Scientist: A helix of guanine deaminase from Streptomyces holds an arginine beside an exposed strand, and a minibinder is modelled against that site.

The target sequence is MRLAVEQARRNPAFPFGAVIVAVRTGEILASGVNATEDSPVLHGEVAAMNDYVRRHGNHGWAGTTLYTTGEPCPMCVSAMAWADLRRVVWGSSIEEIRRTGIHQMALSAREAAACARSFYSPDMFLGGVLADCTDRLFQEARRLRRRGAGAARFGREGM

The starting binder is RNERYIFIGEEPTKEDVSDELNYAFSILRDSGDKGMNIIFEYESDDIDPEVRELVKEMLEEYLRSQ

Structure prediction before any mutation:
Amino acid sequence: MRLAVEQARRNPAFPFGAVIVAVRTGEILASGVNATEDSPVLHGEVAAMNDYVRRHGNHGWAGTTLYTTGEPCPMCVSAMAWADLRRVVWGSSIEEIRRTGIHQMALSAREAAACARSFYSPDMFLGGVLADCTDRLFQEARRLRRRGAGAARFGREGM
Amino acid sequence: RNERYIFIGEEPTKEDVSDELNYAFSILRDSGDKGMNIIFEYESDDIDPEVRELVKEMLEEYLRSQ
């Protein structure tokens, strides 16, 4: 989780950072941060998954854990379902992120995963890890966005 | 917030549940968080009663060990 927080500091106005880790070894296999300035689908999770494919190819997802600073949105859970990425750990909840002024779909990660139950069964979703730290990241990000021209804008305000 | 959410998919074996819970507990211990509440959910209502009881026992033991 701390490494996902470090990734999030690369985009302090939208601090969605992620890392993908090997379950057996703890090795860092891939990383990403919100890059919605480049593409609206490049959330931290998707950016990390793309980095994983570049480094390791499109296989072995079931042996990994994805760590992310924010509860994955329905788009990112859908991407995980297609990849069969079965273990996710997050910090701040969708509700807490929404309270900092970032648009959020009102659907939890576990609700989104349940909608894919015909082909996707997560091994572990674990939320709230280092939430005190990640909540502060999102609170500081709000302050940066409210300062105006000094803060970079990435796509629409939200996810 | 000191709430933690654990969600396990459909039809796990007792070994799978034990392994995943121990993995989750190792993550929680490494985080250094204290005084946490754990919200545990199953994907399905028809989970094996033996698995349900094992989860309950493991959660109680973990919380006592904090």
């Amino acid at each position: 989780m701390r490494l996902a927080v470090e990734q999030a500091r690369r985009n302090p106005a939208f601090p969605f950072g992620a890392v993908i880790v090997a379950v057996r070894t703890g090795e860092i296999l891939a990383s990403g941060v919100n890059a919605t300035e480049d593409s609206p689908v490049l959330h931290g999770e998707v950016a990390a998954m793309n980095d994983y494919v570049r480094r390791h190819g499109n296989h072995g997802w079931a042996g990994t854990t994805l760590y992310t600073t924010g509860e994955p949105c329905p788009m990112c859970v859908s991407a995980m379902a297609w990849a069969d990425l079965r273990r996710v750990v997050w910090g701040s909840s969708i509700e807490e992120i929404r309270r900092t002024g970032i648009h959020q779909m009102a659907l939890s990660a576990r609700e989104a995963a349940a909608c894919a139950r015909s082909f996707y069964s997560p091994d572990m979703f674990l939320g709230g890890v280092l939430a005190d730290c990640t909540d502060r990241l999102f609170q500081e990000a709000r302050r940066l966005r409210r300062r105006g021209a000094g803060a970079a804008r990435f796509g629409r305000e939200g996810m | 917030r000191n709430e933690r959410y654990i969600f396990i998919g459909e039809e796990p074996t007792k070994e799978d549940v034990s392994d995943e819970l121990n993995y989750a507990f190792s993550i929680l211990r490494d985080s250094g968080d204290k005084g946490m509440n754990i919200i545990f959910e199953y994907e399905s209502d028809d989970i094996d009663p033996e698995v349900r009881e094992l989860v309950k026992e493991m959660l109680e033991e973990y919380l006592r060990s904090q």

How do they meet?

Colleague: All the structures and outcomes here are computed predictions, not measurements. The arginine is target R110, which forms a salt bridge with binder E41. The binder's first strand pairs with the target's, with backbone hydrogen bonds from Y5 and F7 to target G127 and F125. On the binder's first helix, Y23 lies against target V23, T65, R87 and M124, and I27 against target Y67, V89 and L126.

Scientist: The first round is E41D. What happens?

Colleague: It is predicted to be neutral, so the start remains the current lead. Aspartate is shorter but keeps the salt bridge to target R110. Binder Y42 and E43 gain hydrogen bonds to target R110 and S121, with no evident benefit.

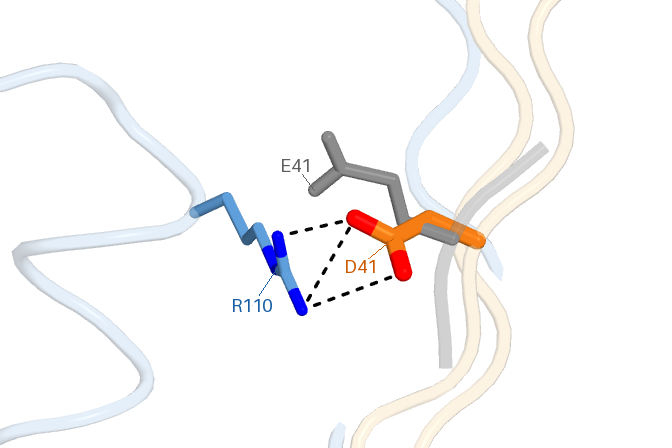
E41D beside target R110, with the old side chain gray, the new one orange and target residues blue. Each close-up shows one of several predicted models, with close polar atoms joined by dashes; a bond that most other predictions lack is treated as absent in the text.

Scientist: What about F7I, in the first strand?

Colleague: It ranks about the same and is not kept. Isoleucine still meets target R110 and F125, but loses the contact with P122 and the backbone bond to F125. Binder Y5 shifts its pairing from target G127 to L126, and binder G9 loses its bond to target P122. The strand seems to tolerate some rearrangement.

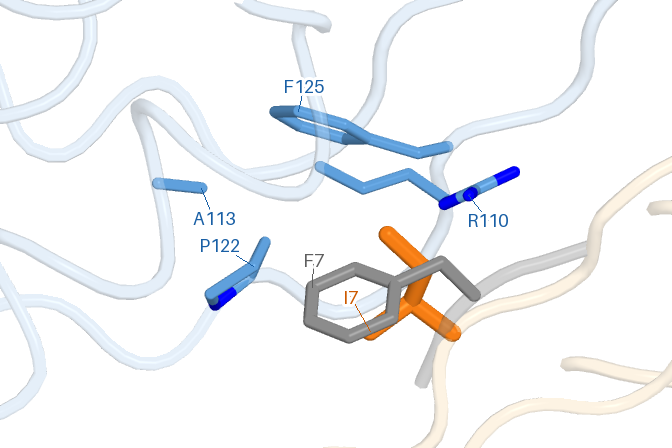
F7I with target R110, A113, P122 and F125.

Scientist: And E10R+E41L+E43K together?

Colleague: Predicted affinity is essentially unchanged, and the start stays. Binder position 10 loses its backbone bond to target S121, and L41 touches target R110 without a salt bridge. Position 43, previously peripheral, now rests against target R117 and bonds to the backbone of Y120. These losses and gains may cancel.

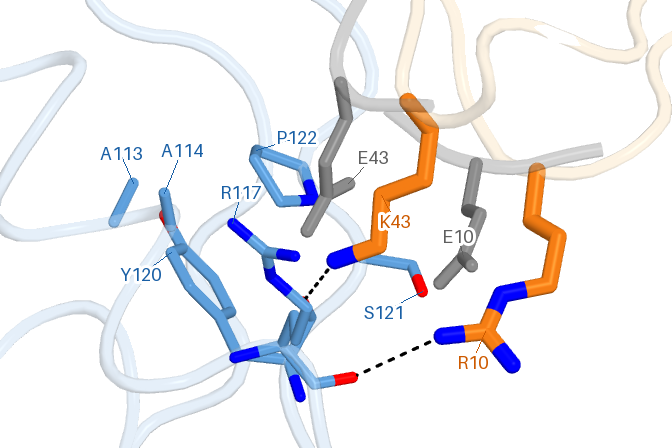
E43K and E10R with target A113, A114, R117, Y120, S121 and P122.

Scientist: How does E41Q fare alone?

Colleague: It is level by the score and is set aside. A hydrogen bond to target R110 replaces the salt bridge, suggesting that the charge is dispensable in this design. The strand pairing also shifts: binder Y5 bonds to target F125 instead of G127, while binder F7 and G9 lose their backbone bonds.

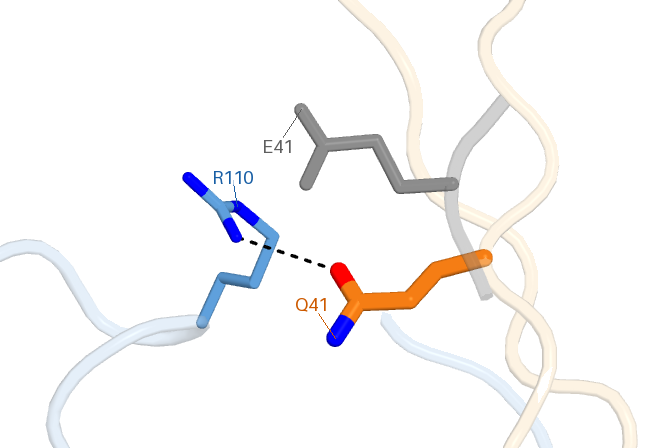
E41Q beside target R110.

Scientist: What does S31L do on the first helix?

Colleague: Predicted affinity decreases. Serine sits against target L130, whereas the leucine variant cannot be placed reliably. The larger side chain may crowd this spot, but there are no dependable new contacts to confirm that.

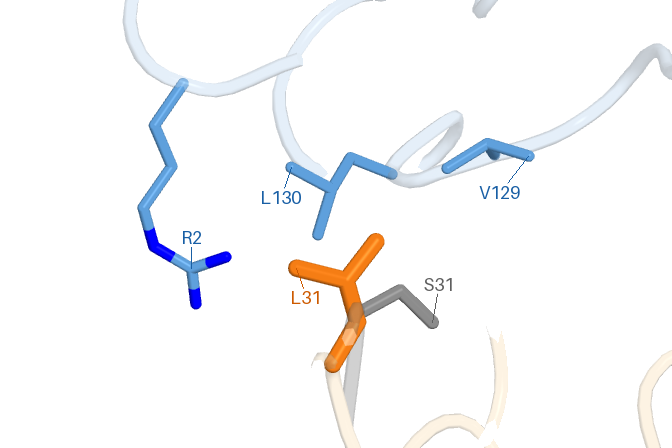
S31L, laid onto the earlier design's pose, with target R2, V129 and L130.

Scientist: And D33K, in the loop that follows?

Colleague: It ranks lower. Aspartate hydrogen-bonds to the backbone of target L130, and with lysine the binder's placement becomes uncertain. A lysine side chain cannot accept a hydrogen bond as a carboxylate does, which may be the reason.

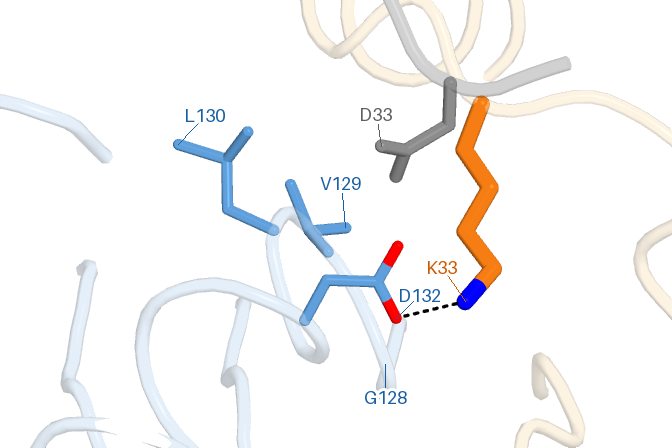
D33K with target G128, V129, L130 and D132.

Scientist: This round combines G9K+E20L+S31N. What is the result?

Colleague: Predicted affinity increases greatly, and this becomes the current lead. Where glycine paired with the backbone of target P122, K9 bonds to the backbone of target S121 and forms a salt bridge with D123, although target R86 is close. L20 gives up a salt bridge to target R87 but removes a negative charge beside D123. Position 31 moves its contact from target L130 to V129, and binder E3 replaces Y5 in pairing with target G127. Better charge matching around D123 is a plausible cause, but no substitution can be credited alone.

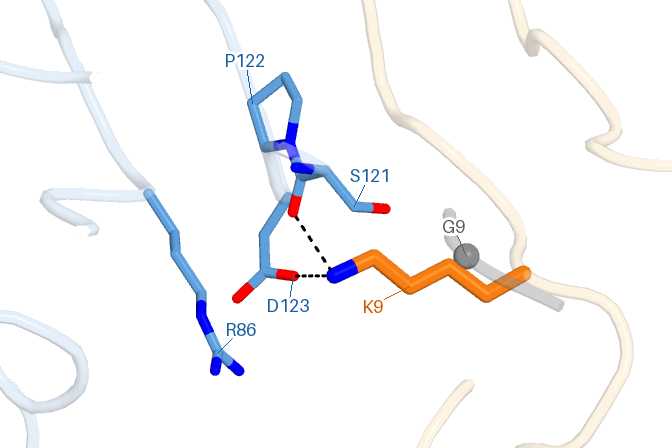
G9K, with the old binder laid onto the new pose, beside target R86, S121, P122 and D123.

Scientist: On that design, what does D33E do?

Colleague: The substitution is predicted to be neutral, so D33 stays. Aspartate now only grazes target G128 and V129. The longer glutamate lies against V129 and bonds to the backbone of target L130, but the added contacts bring no clear advantage.

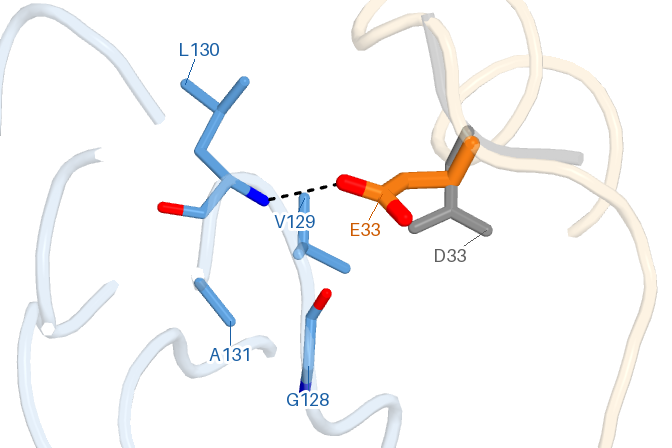
D33E with target G128, V129, L130 and A131.

Scientist: What about R1G, at the binder's N-terminus?

Colleague: It is superior by the score and is carried forward. Arginine only brushes target S93, whereas the glycine backbone hydrogen-bonds to target E71 and W90. Removing the side chain probably lets the chain end settle closer.

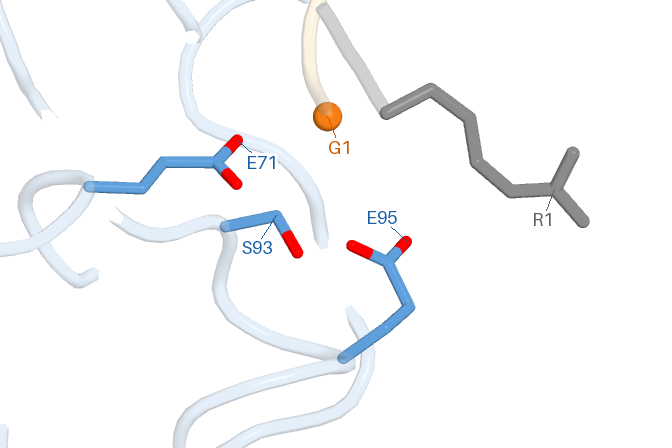
R1G with target E71, S93 and E95.

Scientist: How does L20F compare?

Colleague: It ranks far lower. Leucine makes only marginal contact with target D123 in the current lead, and phenylalanine leaves the binder with no reliable placement. Perhaps the rigid ring does not fit, though that light contact does not explain so large a drop.

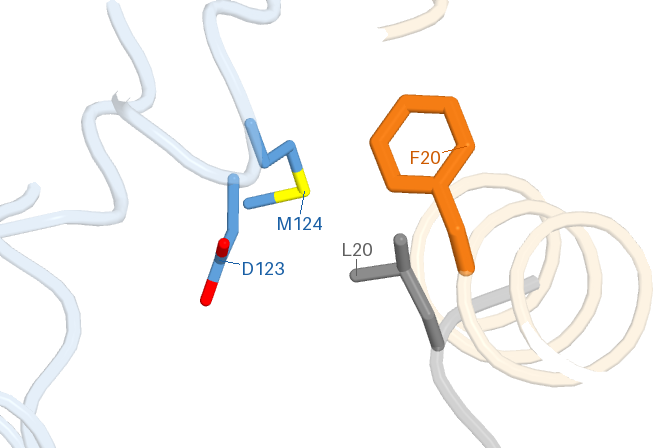
L20F with target D123 and M124.

Scientist: And E41H?

Colleague: Predicted affinity is much lower. Glutamate has its salt bridge to target R110, while the histidine complex is too uncertain to read. Lost charge is an incomplete explanation, since glutamine was tolerated in the starting design, as was leucine in combination. Histidine may fit poorly, or the current lead may depend more on the bridge.

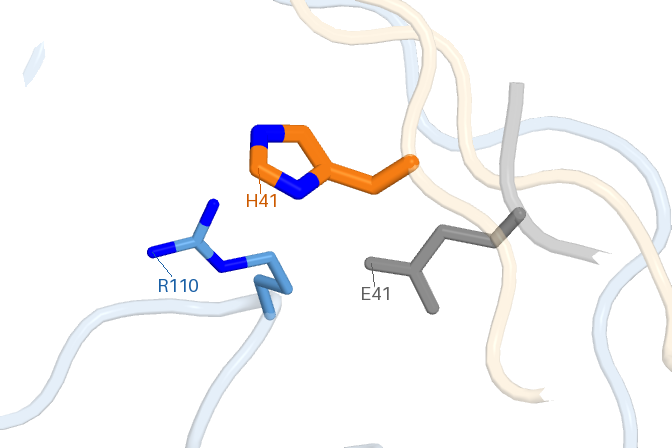
E41H beside target R110.

Scientist: What comes of E3W+F7A+N31I?

Colleague: The combination is predicted to be strongly deleterious, and no trustworthy complex emerges. In the current lead, binder E3 pairs with target G127, N31 touches target V129, and F7 covers target R110 and P122 through F125. Alanine cannot fill the space of that ring, but either of the other substitutions could share the blame.

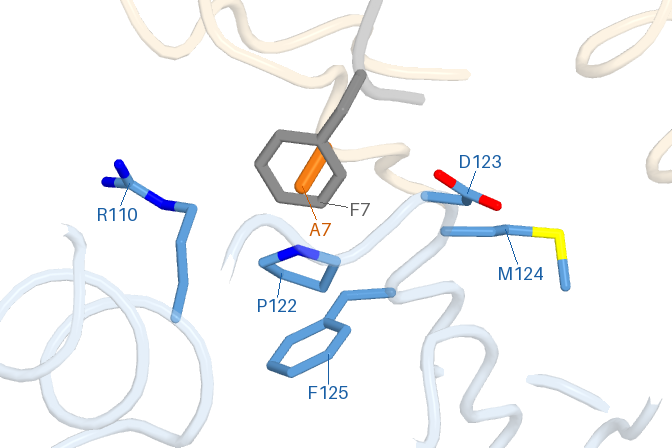
F7A with target R110, P122, D123, M124 and F125.

Scientist: What about N31Y by itself?

Colleague: It is inferior by the score. Tyrosine meets target V129 just as asparagine does, so the contacts give no reason. Taken with S31L, it suggests that this position prefers a small polar side chain.

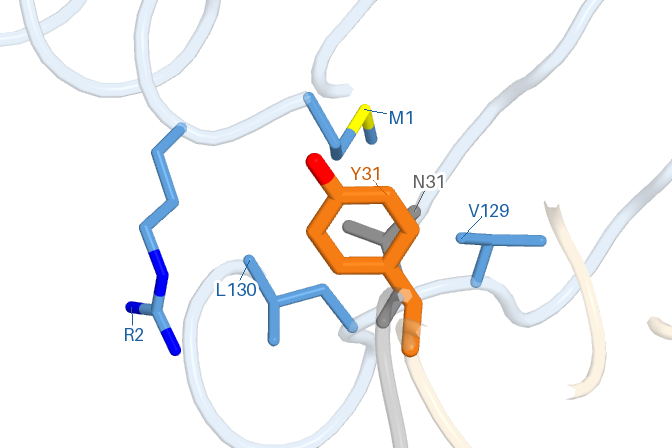
N31Y with target M1, R2, V129 and L130.

Scientist: How does the loop substitution P12M do?

Colleague: It ranks higher and joins the current lead. Proline has no lasting target contact, and methionine only skims target D123, while binder L20 gains contact with target M124. The benefit may be indirect, with a freer loop letting the helix settle.

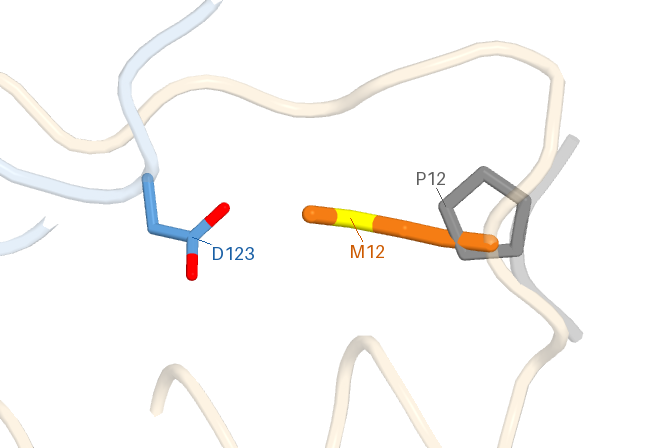
P12M beside target D123.

Scientist: And L28A, on the first helix?

Colleague: Predicted affinity decreases, so leucine stays. It lightly touches target L126 and V129, and alanine keeps no stable contact. Such small contacts hardly explain the result; leucine may also support the binder's own fold.

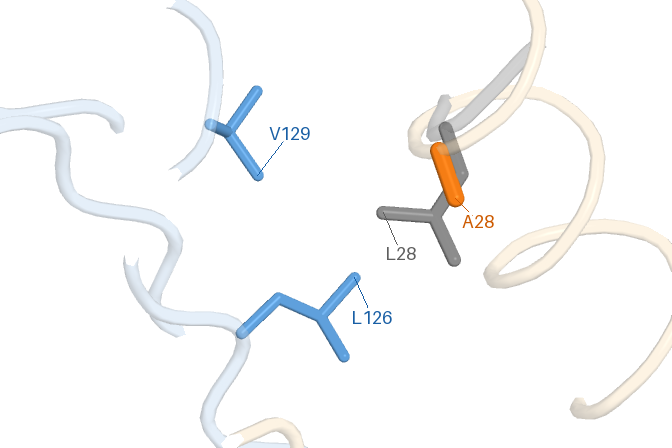
L28A with target L126 and V129.

Scientist: What happens with E3R+R4L+K9R?

Colleague: That variant is far inferior by the score. Binder R3 keeps the backbone pairing with target G127, and R9 keeps the salt bridge to target D123 while adding a bond to P122. Binder L4 still touches target L126 but lacks arginine's hydrogen bonds to the G127 and G128 backbone. Elsewhere, binder G1 loses its bonds to target E71 and W90, and I27 leaves target Y67, though L28 gains contact with target L126. The N-terminal segment seems to loosen, but the round does not isolate a cause.

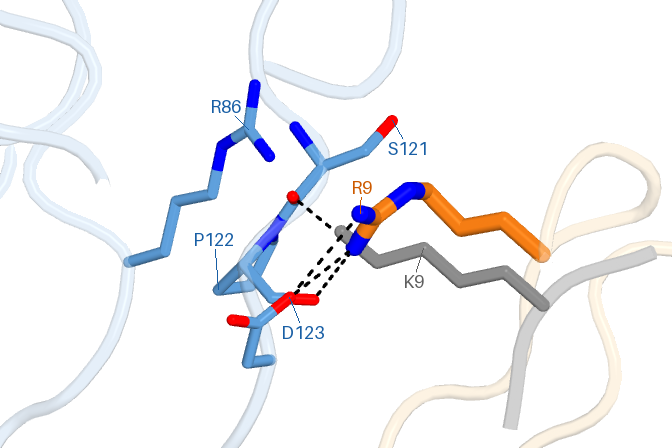
K9R with target R86, S121, P122 and D123.

Scientist: Which design ranks highest overall?

Colleague: The one carrying R1G+G9K+P12M+E20L+S31N. Its predicted affinity is far higher than the start's, and its interface is modelled with confidence.

Its sequence is GNERYIFIKEEMTKEDVSDLLNYAFSILRDNGDKGMNIIFEYESDDIDPEVRELVKEMLEEYLRSQ

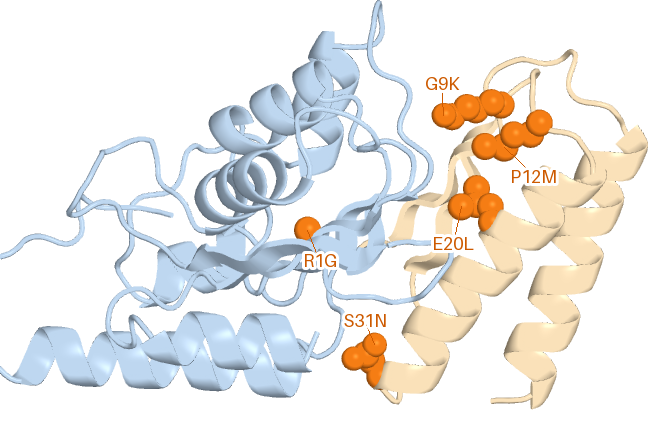
The whole final complex, with the target pale blue, the binder pale orange and side chains that differ from the start as orange spheres.

Scientist: So what does this target want from a binder?

Colleague: The predictions favor a strand running along the target's, with the backbones of binder E3, Y5 and F7 bonded to target G127, F125 and D123. Around it, they favor glycine at position 1 near target E71 and W90, arginine at 4 to bond with the target backbone, and a sizeable hydrophobic residue at 7. Near target D123, the favored combination is lysine at 9 and uncharged leucine at 20, with methionine rather than proline at 12.

On the binder's helix, Y23 and I27 cover a largely hydrophobic surface, though neither is varied here. Leucine suits position 28, and a small polar residue suits 31. Acidic residues serve at binder 33 and at 41, opposite target R110. The predictions disfavor phenylalanine at 20, alanine at 28, bulk at 31, lysine at 33 and histidine at 41, along with the combinations that remove the F7 ring or the R4 hydrogen bonds.